# Substitutions in a nanobody against a GNAT family acetyltransferase

The starting design is a 117-residue nanobody that lies with its CDR2 and adjoining framework along a strand of the target, a GNAT family acetyltransferase from Eubacteriales. All structures and binding effects here are computed, not measured, and may be mistaken.

Target sequence: MVEFSGLVKINFFKKEKFTGSCGGMCFKVESKDENSVLLATIWPGPYSSDHTPDEKKQYAEFAFSPEGLEEIQEWLEEQYQAQSALWKPVRIG

Starting nanobody: EVQLVESGGGLVQPGGSLRLSCAASGGALSSYPTGWFRQAPGKEREFVAAINSDYGFIAYADSVKGRFTISADNSKNTAYLQMNSLKPEDTAVYYCAKTKKWNEEDWGQGTLVTVSS

Here is the predicted structure of the unmutated complex.
Amino acid sequence: MVEFSGLVKINFFKKEKFTGSCGGMCFKVESKDENSVLLATIWPGPYSSDHTPDEKKQYAEFAFSPEGLEEIQEWLEEQYQAQSALWKPVRIG
Amino acid sequence: EVQLVESGGGLVQPGGSLRLSCAASGGALSSYPTGWFRQAPGKEREFVAAINSDYGFIAYADSVKGRFTISADNSKNTAYLQMNSLKPEDTAVYYCAKTKKWNEEDWGQGTLVTVSS
């Protein structure tokens, strides 16, 4: 379960990005369009966003507001559950 | 209930390293998410890093990503924040907290980190 609504408040995103992972699903939350949109990005780990091909990334946009931040948390949980096969580690061999 | 005690702060030169510890008592560390926050004088408290080992959850503020590493040792009931490549901007009192209620006014004393020449 991804629980970060108590870790950060909306003003955090005016100057910072929130980056993390949960069970093999990597994510980033950042402001976009001069703090008018929250952009959520998810991709399968273990590599950082910079080392992950764009075709593996999925995006969603939400309002830059406390309500939009709550919607991102819900969306991340939905994607974690709905696409669970994508988040499993890949074994070599 | 679970009690948390921070330690490991000190005075260090820019570019230096410190490791902060967050020792838990009265309950298992693994049962609760653990976060590190910091507050510089005259500034608001800000998020630094969080870990929940039950879900494999780790998160960082982007400004510390790649320099700080959060971890937990459940056998010692302790969480750690390894801080490398320290900058004067990292100077603050550092607090650890559990649960999503950690932004309430019951913070402990914290541990002071000063990065200065």
């Amino acid at each position: 379960m991804v629980e970060f609504s108590g870790l950060v408040k909306i003003n955090f995103f005016k100057k910072e990005k929130f980056t993390g992972s949960c069970g093999g699903m990597c994510f980033k939350v950042e402001s976009k369009d001069e703090n008018s949109v929250l952009l959520a990005t998810i991709w399968p780990g273990p590599y950082s966003s910079d080392h992950t091909p764009d075709e593996k990334k999925q995006y969603a946009e939400f309002a830059f507001s406390p309500e939009g931040l709550e919607e991102i948390q819900e969306w991340l949980e939905e994607q974690y559950q709905a696409q669970s096969a994508l988040w499993k580690p890949v074994r070599i061999g | 209930e679970v009690q948390l005690v921070e330690s490991g702060g000190g005075l260090v030169q820019p570019g230096g390293s410190l490791r902060l510890s967050c020792a838990a008592s009265g309950g298992a560390l693994s049962s609760y998410p653990t976060g590190w926050f910091r507050q510089a004088p005259g500034k608001e408290r800000e998020f630094v890093a969080a870990i929940n080992s039950d879900y494999g959850f780790i998160a960082y503020a982007d400004s510390v990503k790649g320099r700080f590493t959060i971890s937990a040792d459940n056998s010692k009931n302790t969480a750690y924040l390894q801080m490398n490549s320290l900058k004067p901007e990292d100077t603050a009192v550092y607090y650890c907290a559990k649960t999503k209620k950690w932004n309430e006014e019951d913070w402990g004393q914290g541990t002071l980190v000063t990065v200065s020449s």

Numbering is sequential along each chain. The backbones of binder Ile58, Tyr60 and Asp62 hydrogen-bond to target Ser21, Thr19 and Lys17. Binder Phe47 covers target Leu7, Val8, Phe12 and Phe18, and Trp102 in CDR3 meets target Gly6 and Leu7. Each mutant is built from the working design, the best so far.

## 1. I58P, N103M

I58P and N103M bring a large predicted loss, with no reliable pose. Binder Ile58 in CDR2 pairs with target Ser21 through its backbone, and proline, lacking an amide hydrogen, may disrupt that pairing. Asn103 in CDR3 only grazes target Lys9 beforehand.

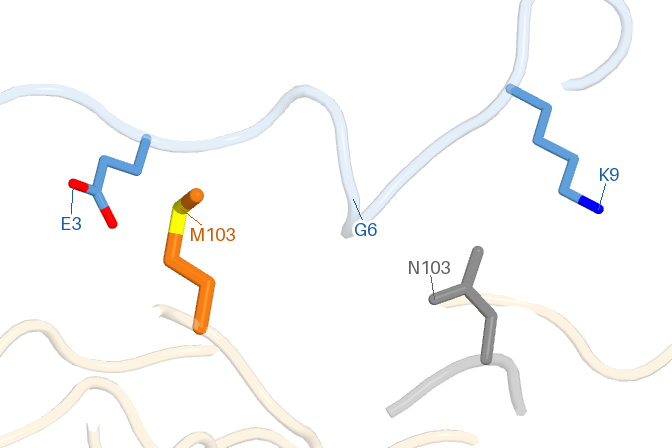
N103M overlaid on the earlier pose near target Glu3, Gly6 and Lys9, with the old side chain gray, the new orange and target residues blue. Here and below, any dashes link polar atoms that lie close in one sampled model; the text counts only contacts that most of the models share.

## 2. T99V, E104N

The CDR3 pair T99V and E104N gives a predicted gain. Binder Thr99 has no stable contact, whereas valine, similar in shape but nonpolar, nestles against target Val2, Gly6 and Leu7, plausibly extending the hydrophobic interface. Position 104 makes no lasting contact either way, and binder Lys65 leaves target Thr19. Both substitutions enter the working design.

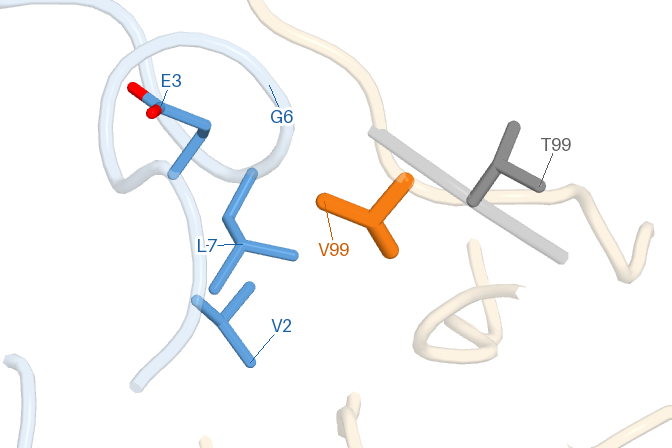
T99V beside target Val2, Glu3, Gly6 and Leu7.

## 3. G56N, A59H, N103S

With G56N, A59H and N103S, the predicted loss is large and the placement uncertain. In the working design, binder Gly56 bonds to the target Gly23 backbone, Ala59 rests on target Phe18, and Asn103 skims target Ser5 and Lys9. Histidine may not fit alanine's space.

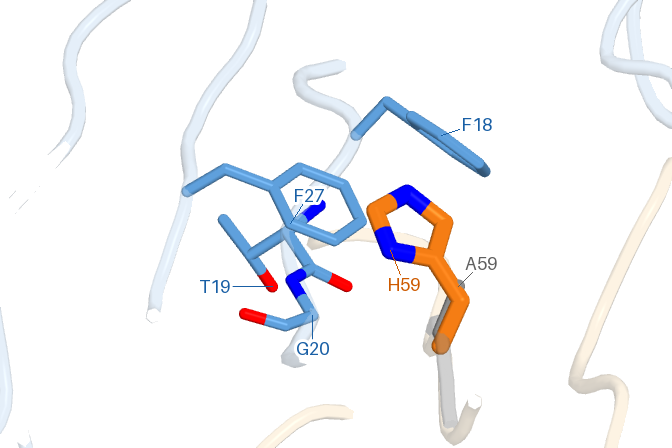
A59H overlaid on the earlier pose near target Phe18, Thr19, Gly20 and Phe27.

## 4. N52S, I58E, V99R

N52S, I58E and V99R produce a large predicted loss and no dependable pose. Arginine puts a long, charged side chain where binder Val99 meets target Val2, Gly6 and Leu7, a likely mismatch. The CDR2 substitutions, beside the target's N-terminus and Ser21, could also contribute.

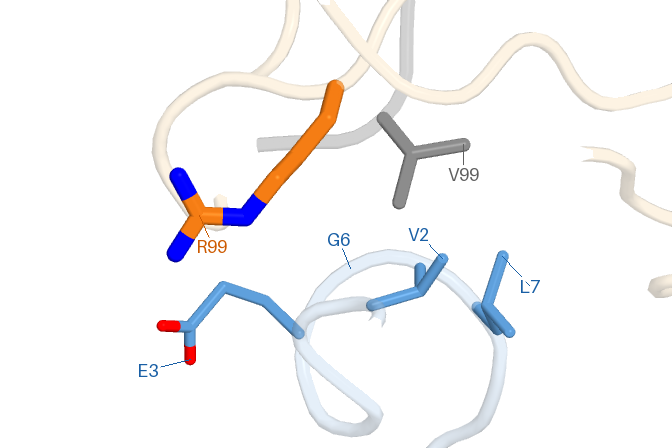
V99R overlaid on the earlier pose near target Val2, Glu3, Gly6 and Leu7.

## 5. N52E, Y55K, K101G, W102P

Combining N52E, Y55K, K101G and W102P yields a predicted gain. In CDR2, Glu52 leans on target Val2, which asparagine only brushes, while position 55 stays peripheral. CDR3 gives up Lys101's contact with target Glu3 and Trp102's hydrogen bond to target Ser5, keeping only light touches at these positions. Binder Asp62 gains a hydrogen bond to target Thr19, and Lys65 returns to that residue. No single cause stands out, and all four substitutions carry forward.

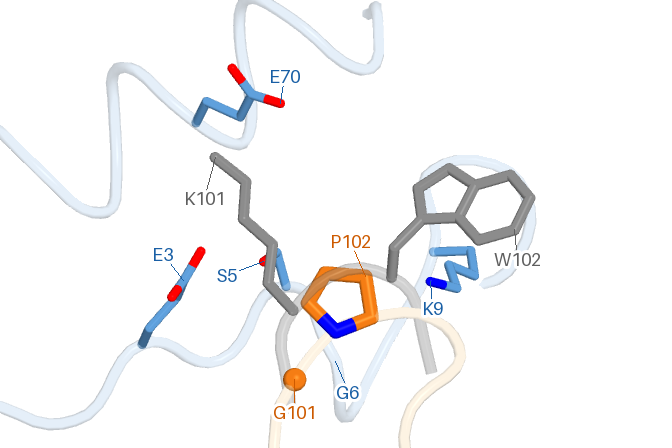
W102P and K101G near target Glu3, Ser5, Gly6, Lys9 and Glu70.

## 6. P102Y, N103Y

A large predicted loss follows P102Y and N103Y, and the model settles on no clear pose. The replaced CDR3 residues sit lightly against target Ser5, Gly6 and Lys9. Bulk at 102 alone is a weak explanation, since the starting design accommodates tryptophan there.

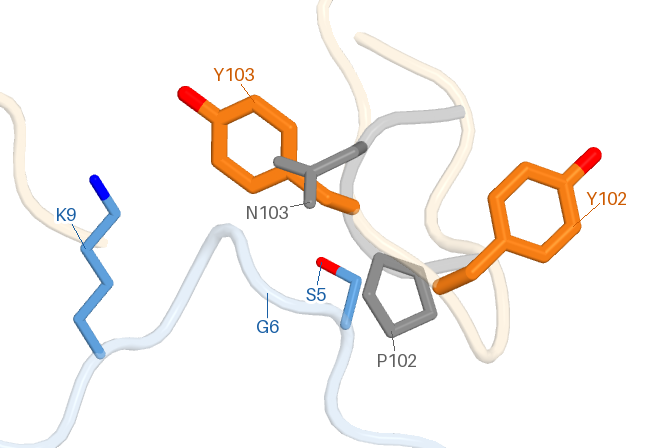
P102Y and N103Y near target Ser5, Gly6 and Lys9.

## 7. P33I, G56Q, A59S

P33I, G56Q and A59S cause a large predicted loss, leaving the docking unresolved. The original binder residues meet target Val2, Gly23 and Phe18, respectively. Serine is small, so if position 59 is responsible, polarity beside the aromatic ring may matter as well as size.

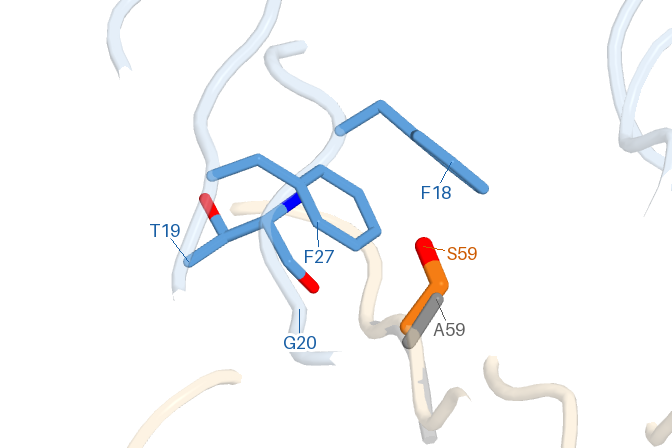
A59S overlaid on the earlier pose near target Phe18, Thr19, Gly20 and Phe27.

## 8. P33F, I58Q

For P33F and I58Q, the result is a predicted loss. Position 33 in CDR1 trades target Val2 for Glu3, probably a poorer partner for a nonpolar side chain. Binder Gln58 keeps the backbone bond to target Ser21, and Lys55 adds one to target Gly23.

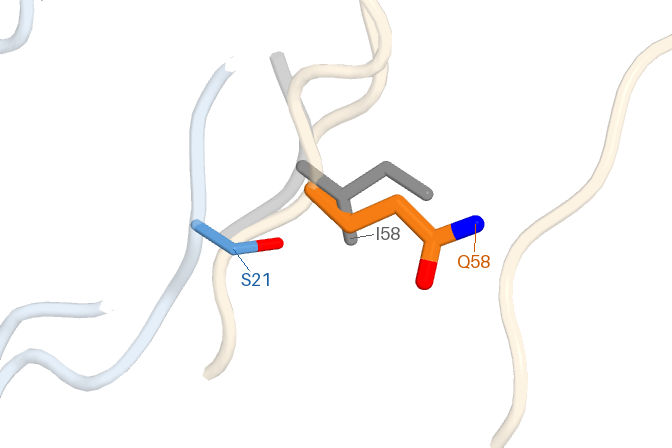
I58Q beside target Ser21.

## 9. F57I, G101Q

F57I with G101Q shows a large predicted loss and no trustworthy pose. Binder Phe57 in CDR2 spans target Val2, Leu7 and Phe27, and isoleucine may be too short to do so. Gly101 has only a glancing contact with target Gly6 to lose.

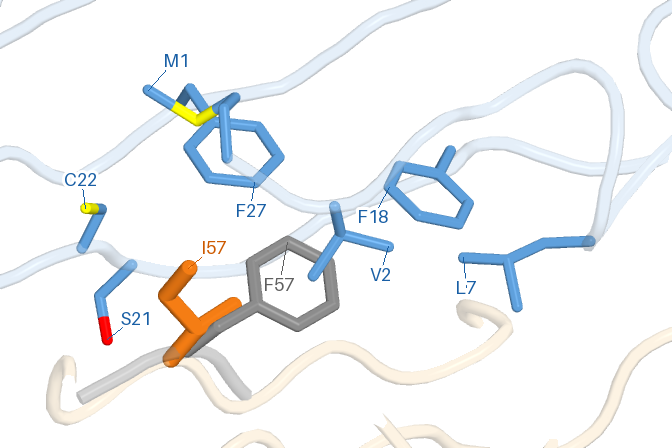
F57I among target Met1, Val2, Leu7, Phe18, Ser21, Cys22 and Phe27.

## 10. S31N, P33L, K55Y, G101S

S31N, P33L, K55Y and G101S add up to a large predicted loss. Binder Leu33 reaches target Leu7 as well as Val2, but Val99 loses Leu7 and Asp62 loses its bond to target Thr19. Binder Tyr55 shifts toward target Tyr80, while Asn31 and Ser101 find no steady partner. These contacts hardly explain so large a drop.

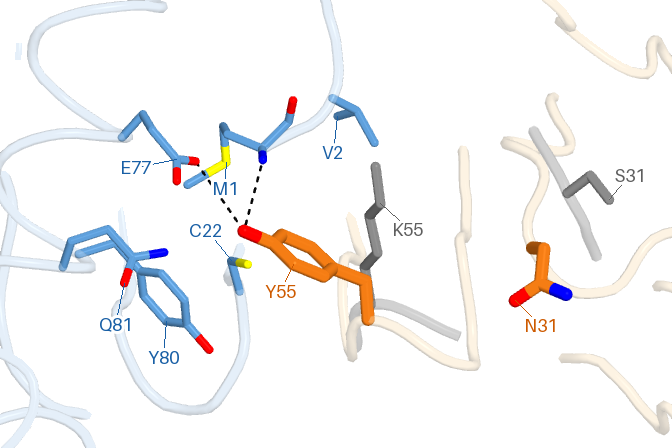
K55Y and S31N, shown with target Met1, Val2, Cys22, Glu77, Tyr80 and Gln81.

## 11. F57W, P102I

The predicted loss from F57W and P102I is large. Binder Trp57 keeps target Phe27 but leaves Val2 and Leu7 for Met1, Ser21, Cys22, Met25 and Tyr80, while Ile102 leans on target Lys9. Despite some new contacts, binder Gly56 loses its bond to target Gly23, and Asp62 its bonds to target Glu16 and Thr19. The larger ring may push the paired backbone out of place.

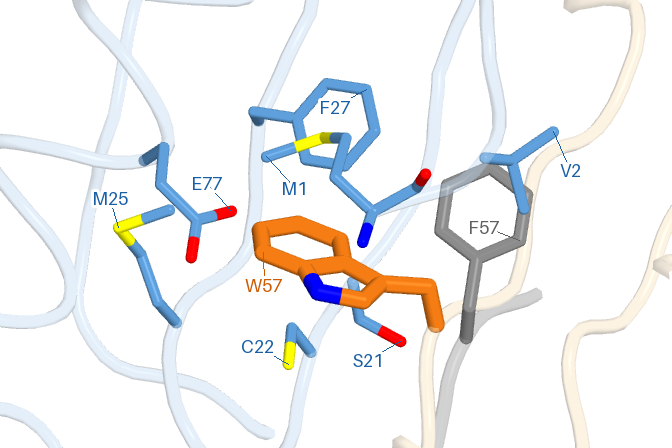
F57W among target Met1, Val2, Ser21, Cys22, Met25, Phe27 and Glu77.

## 12. A50P, N103A

A50P and N103A lead to a large predicted loss, without a convincing pose. Binder Ala50 begins CDR2 and touches target Leu7, and proline could distort the backbone there. Alanine at 103 also removes a polar group near target Lys9.

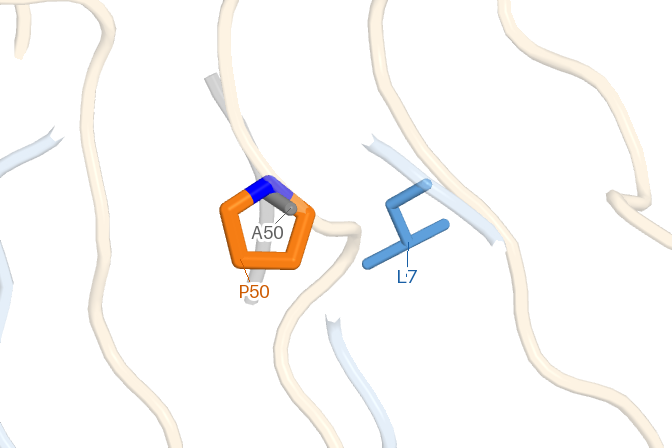
A50P beside target Leu7.

## 13. A50L, F57T

Pairing A50L with F57T gives a large predicted loss and an undefined pose. Both original binder residues contact target Leu7. Leucine may crowd it, while threonine probably cannot cover the nonpolar surface that phenylalanine does.

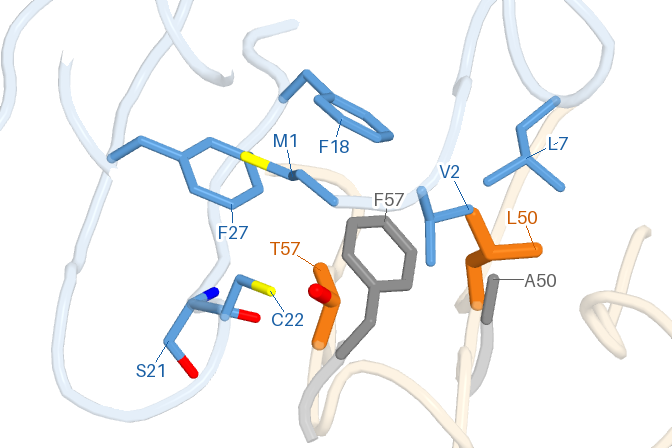
F57T and A50L overlaid on the earlier pose near target Met1, Val2, Leu7, Phe18, Ser21, Cys22 and Phe27.

## 14. P33L, G56L, I58V

P33L, G56L and I58V deliver a predicted gain. Binder Leu33 adds target Leu7 to its Val2 contact, and Leu56 lies against target Gly23 while retaining the backbone bond. Binder Val58 stays paired with target Ser21, and Asn103 now hydrogen-bonds to target Lys9. Fuller nonpolar coverage may help, though P33L also appears in mutant 10, so its effect cannot be judged alone. All three join the working design.

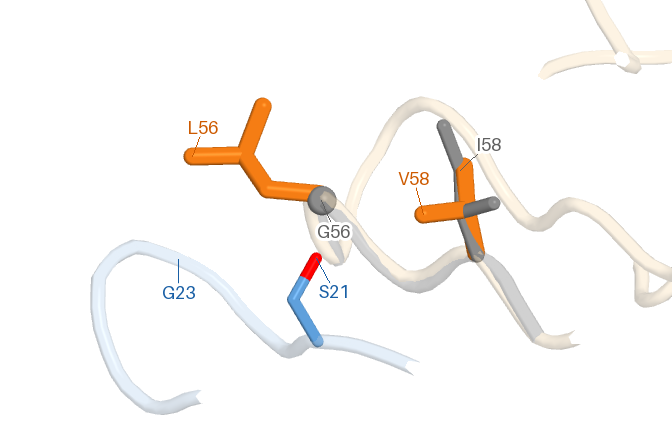
I58V and G56L beside target Ser21 and Gly23.

## 15. A59K, P102H

A59K and P102H incur a large predicted loss, with no credible placement. Lysine brings length and charge to where binder Ala59 meets target Phe18, which likely suits it poorly. Histidine replaces a proline now seated against target Ser5 and Gly6.

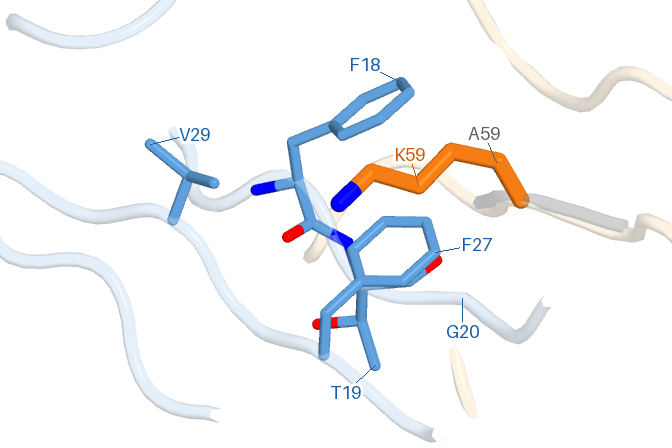
A59K overlaid on the earlier pose near target Phe18, Thr19, Gly20, Phe27 and Val29.

## 16. L33A, K55R, L56I, F57I

Together, L33A, K55R, L56I and F57I make for a large predicted loss. Binder Ala33 no longer reaches target Leu7, and Ile57 trades target Val2, Leu7 and Phe27 for Met1 and Cys22. Binder Arg55 leaves target Val2, Ile56 keeps only the backbone bond to target Gly23, and Asn103's hydrogen bond disappears. Thinner hydrophobic coverage is a likely cause.

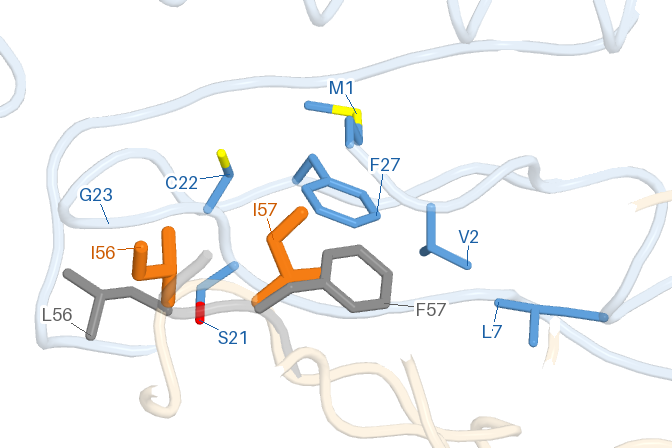
F57I and L56I near target Met1, Val2, Leu7, Ser21, Cys22, Gly23 and Phe27.

## 17. E52W, K55W, L56Q, F57L

E52W, K55W, L56Q and F57L register a large predicted loss. Both tryptophans leave target Val2, with Trp52 grazing target Met1 and Trp55 lying against target Tyr80. Binder Leu57 holds target Val2 but misses Leu7 and Phe27, Gln56 retains only its backbone bond, and Asn103's bond is lost. Added bulk at the rim apparently cannot replace central contacts.

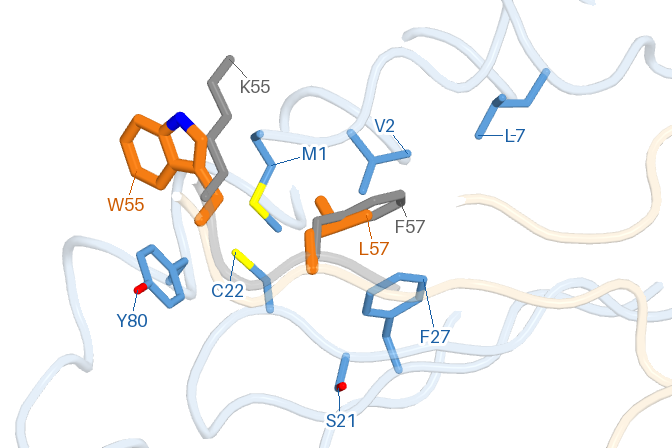
F57L and K55W near target Met1, Val2, Leu7, Ser21, Cys22, Phe27 and Tyr80.

## 18. E52R, K55G, L56F, P102D

E52R, K55G, L56F and P102D result in a predicted loss. Binder Phe56 keeps its backbone bond and spreads over target Cys22, Gly23 and Tyr80. However, positions 52 and 55 release target Val2, and Asp102 only brushes target Ser5, which may outweigh the added contact.

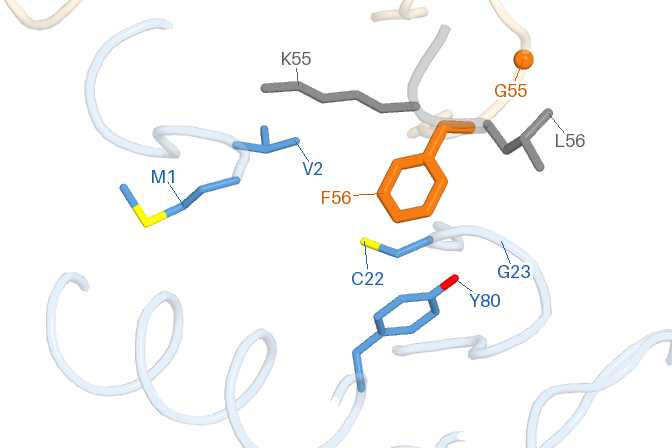
L56F and K55G near target Met1, Val2, Cys22, Gly23 and Tyr80.

## What this target wants from a binder

The best design is mutant 14, which carries P33L, N52E, Y55K, G56L, I58V, T99V, K101G, W102P and E104N. It shows a large predicted gain over the start, with a confidently modelled interface.

Final nanobody: EVQLVESGGGLVQPGGSLRLSCAASGGALSSYLTGWFRQAPGKEREFVAAIESDKLFVAYADSVKGRFTISADNSKNTAYLQMNSLKPEDTAVYYCAKVKGPNNEDWGQGTLVTVSS

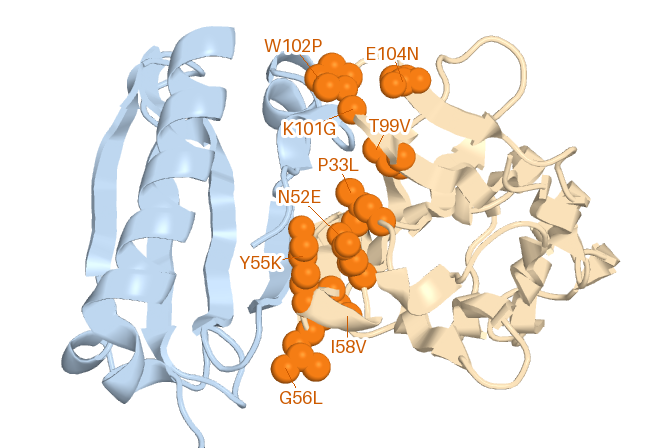
The final complex, target pale blue and binder pale orange, with side chains that differ from the start as orange spheres.

The predictions favor a binder that pairs its backbone with the target's strand and flanking loops, with binder positions 56, 58, 60 and 62 meeting target Gly23, Ser21, Thr19 and Lys17. Leucine at 56 and valine at 58 are compatible with this arrangement, and binder Ser63 adds hydrogen bonding to target Glu16.

They also favor nonpolar cover around target Val2 and Leu7, supplied by binder Leu33, Phe37, Phe47, Ala50, Phe57 and Val99. Glu52 and Lys55 flank that patch on the binder, while Pro102 and Asn103 meet target Ser5, Gly6 and Lys9.

Every mutant replacing binder Ala50, Phe57, Ala59 or Asn103 shows a large predicted loss, so keep the small alanines, the phenyl ring and the polar amide. Avoid proline at 50 or 58, charge at 99, and trading central contacts for peripheral ones. Because substitutions always come in groups, these preferences for individual positions remain inferences.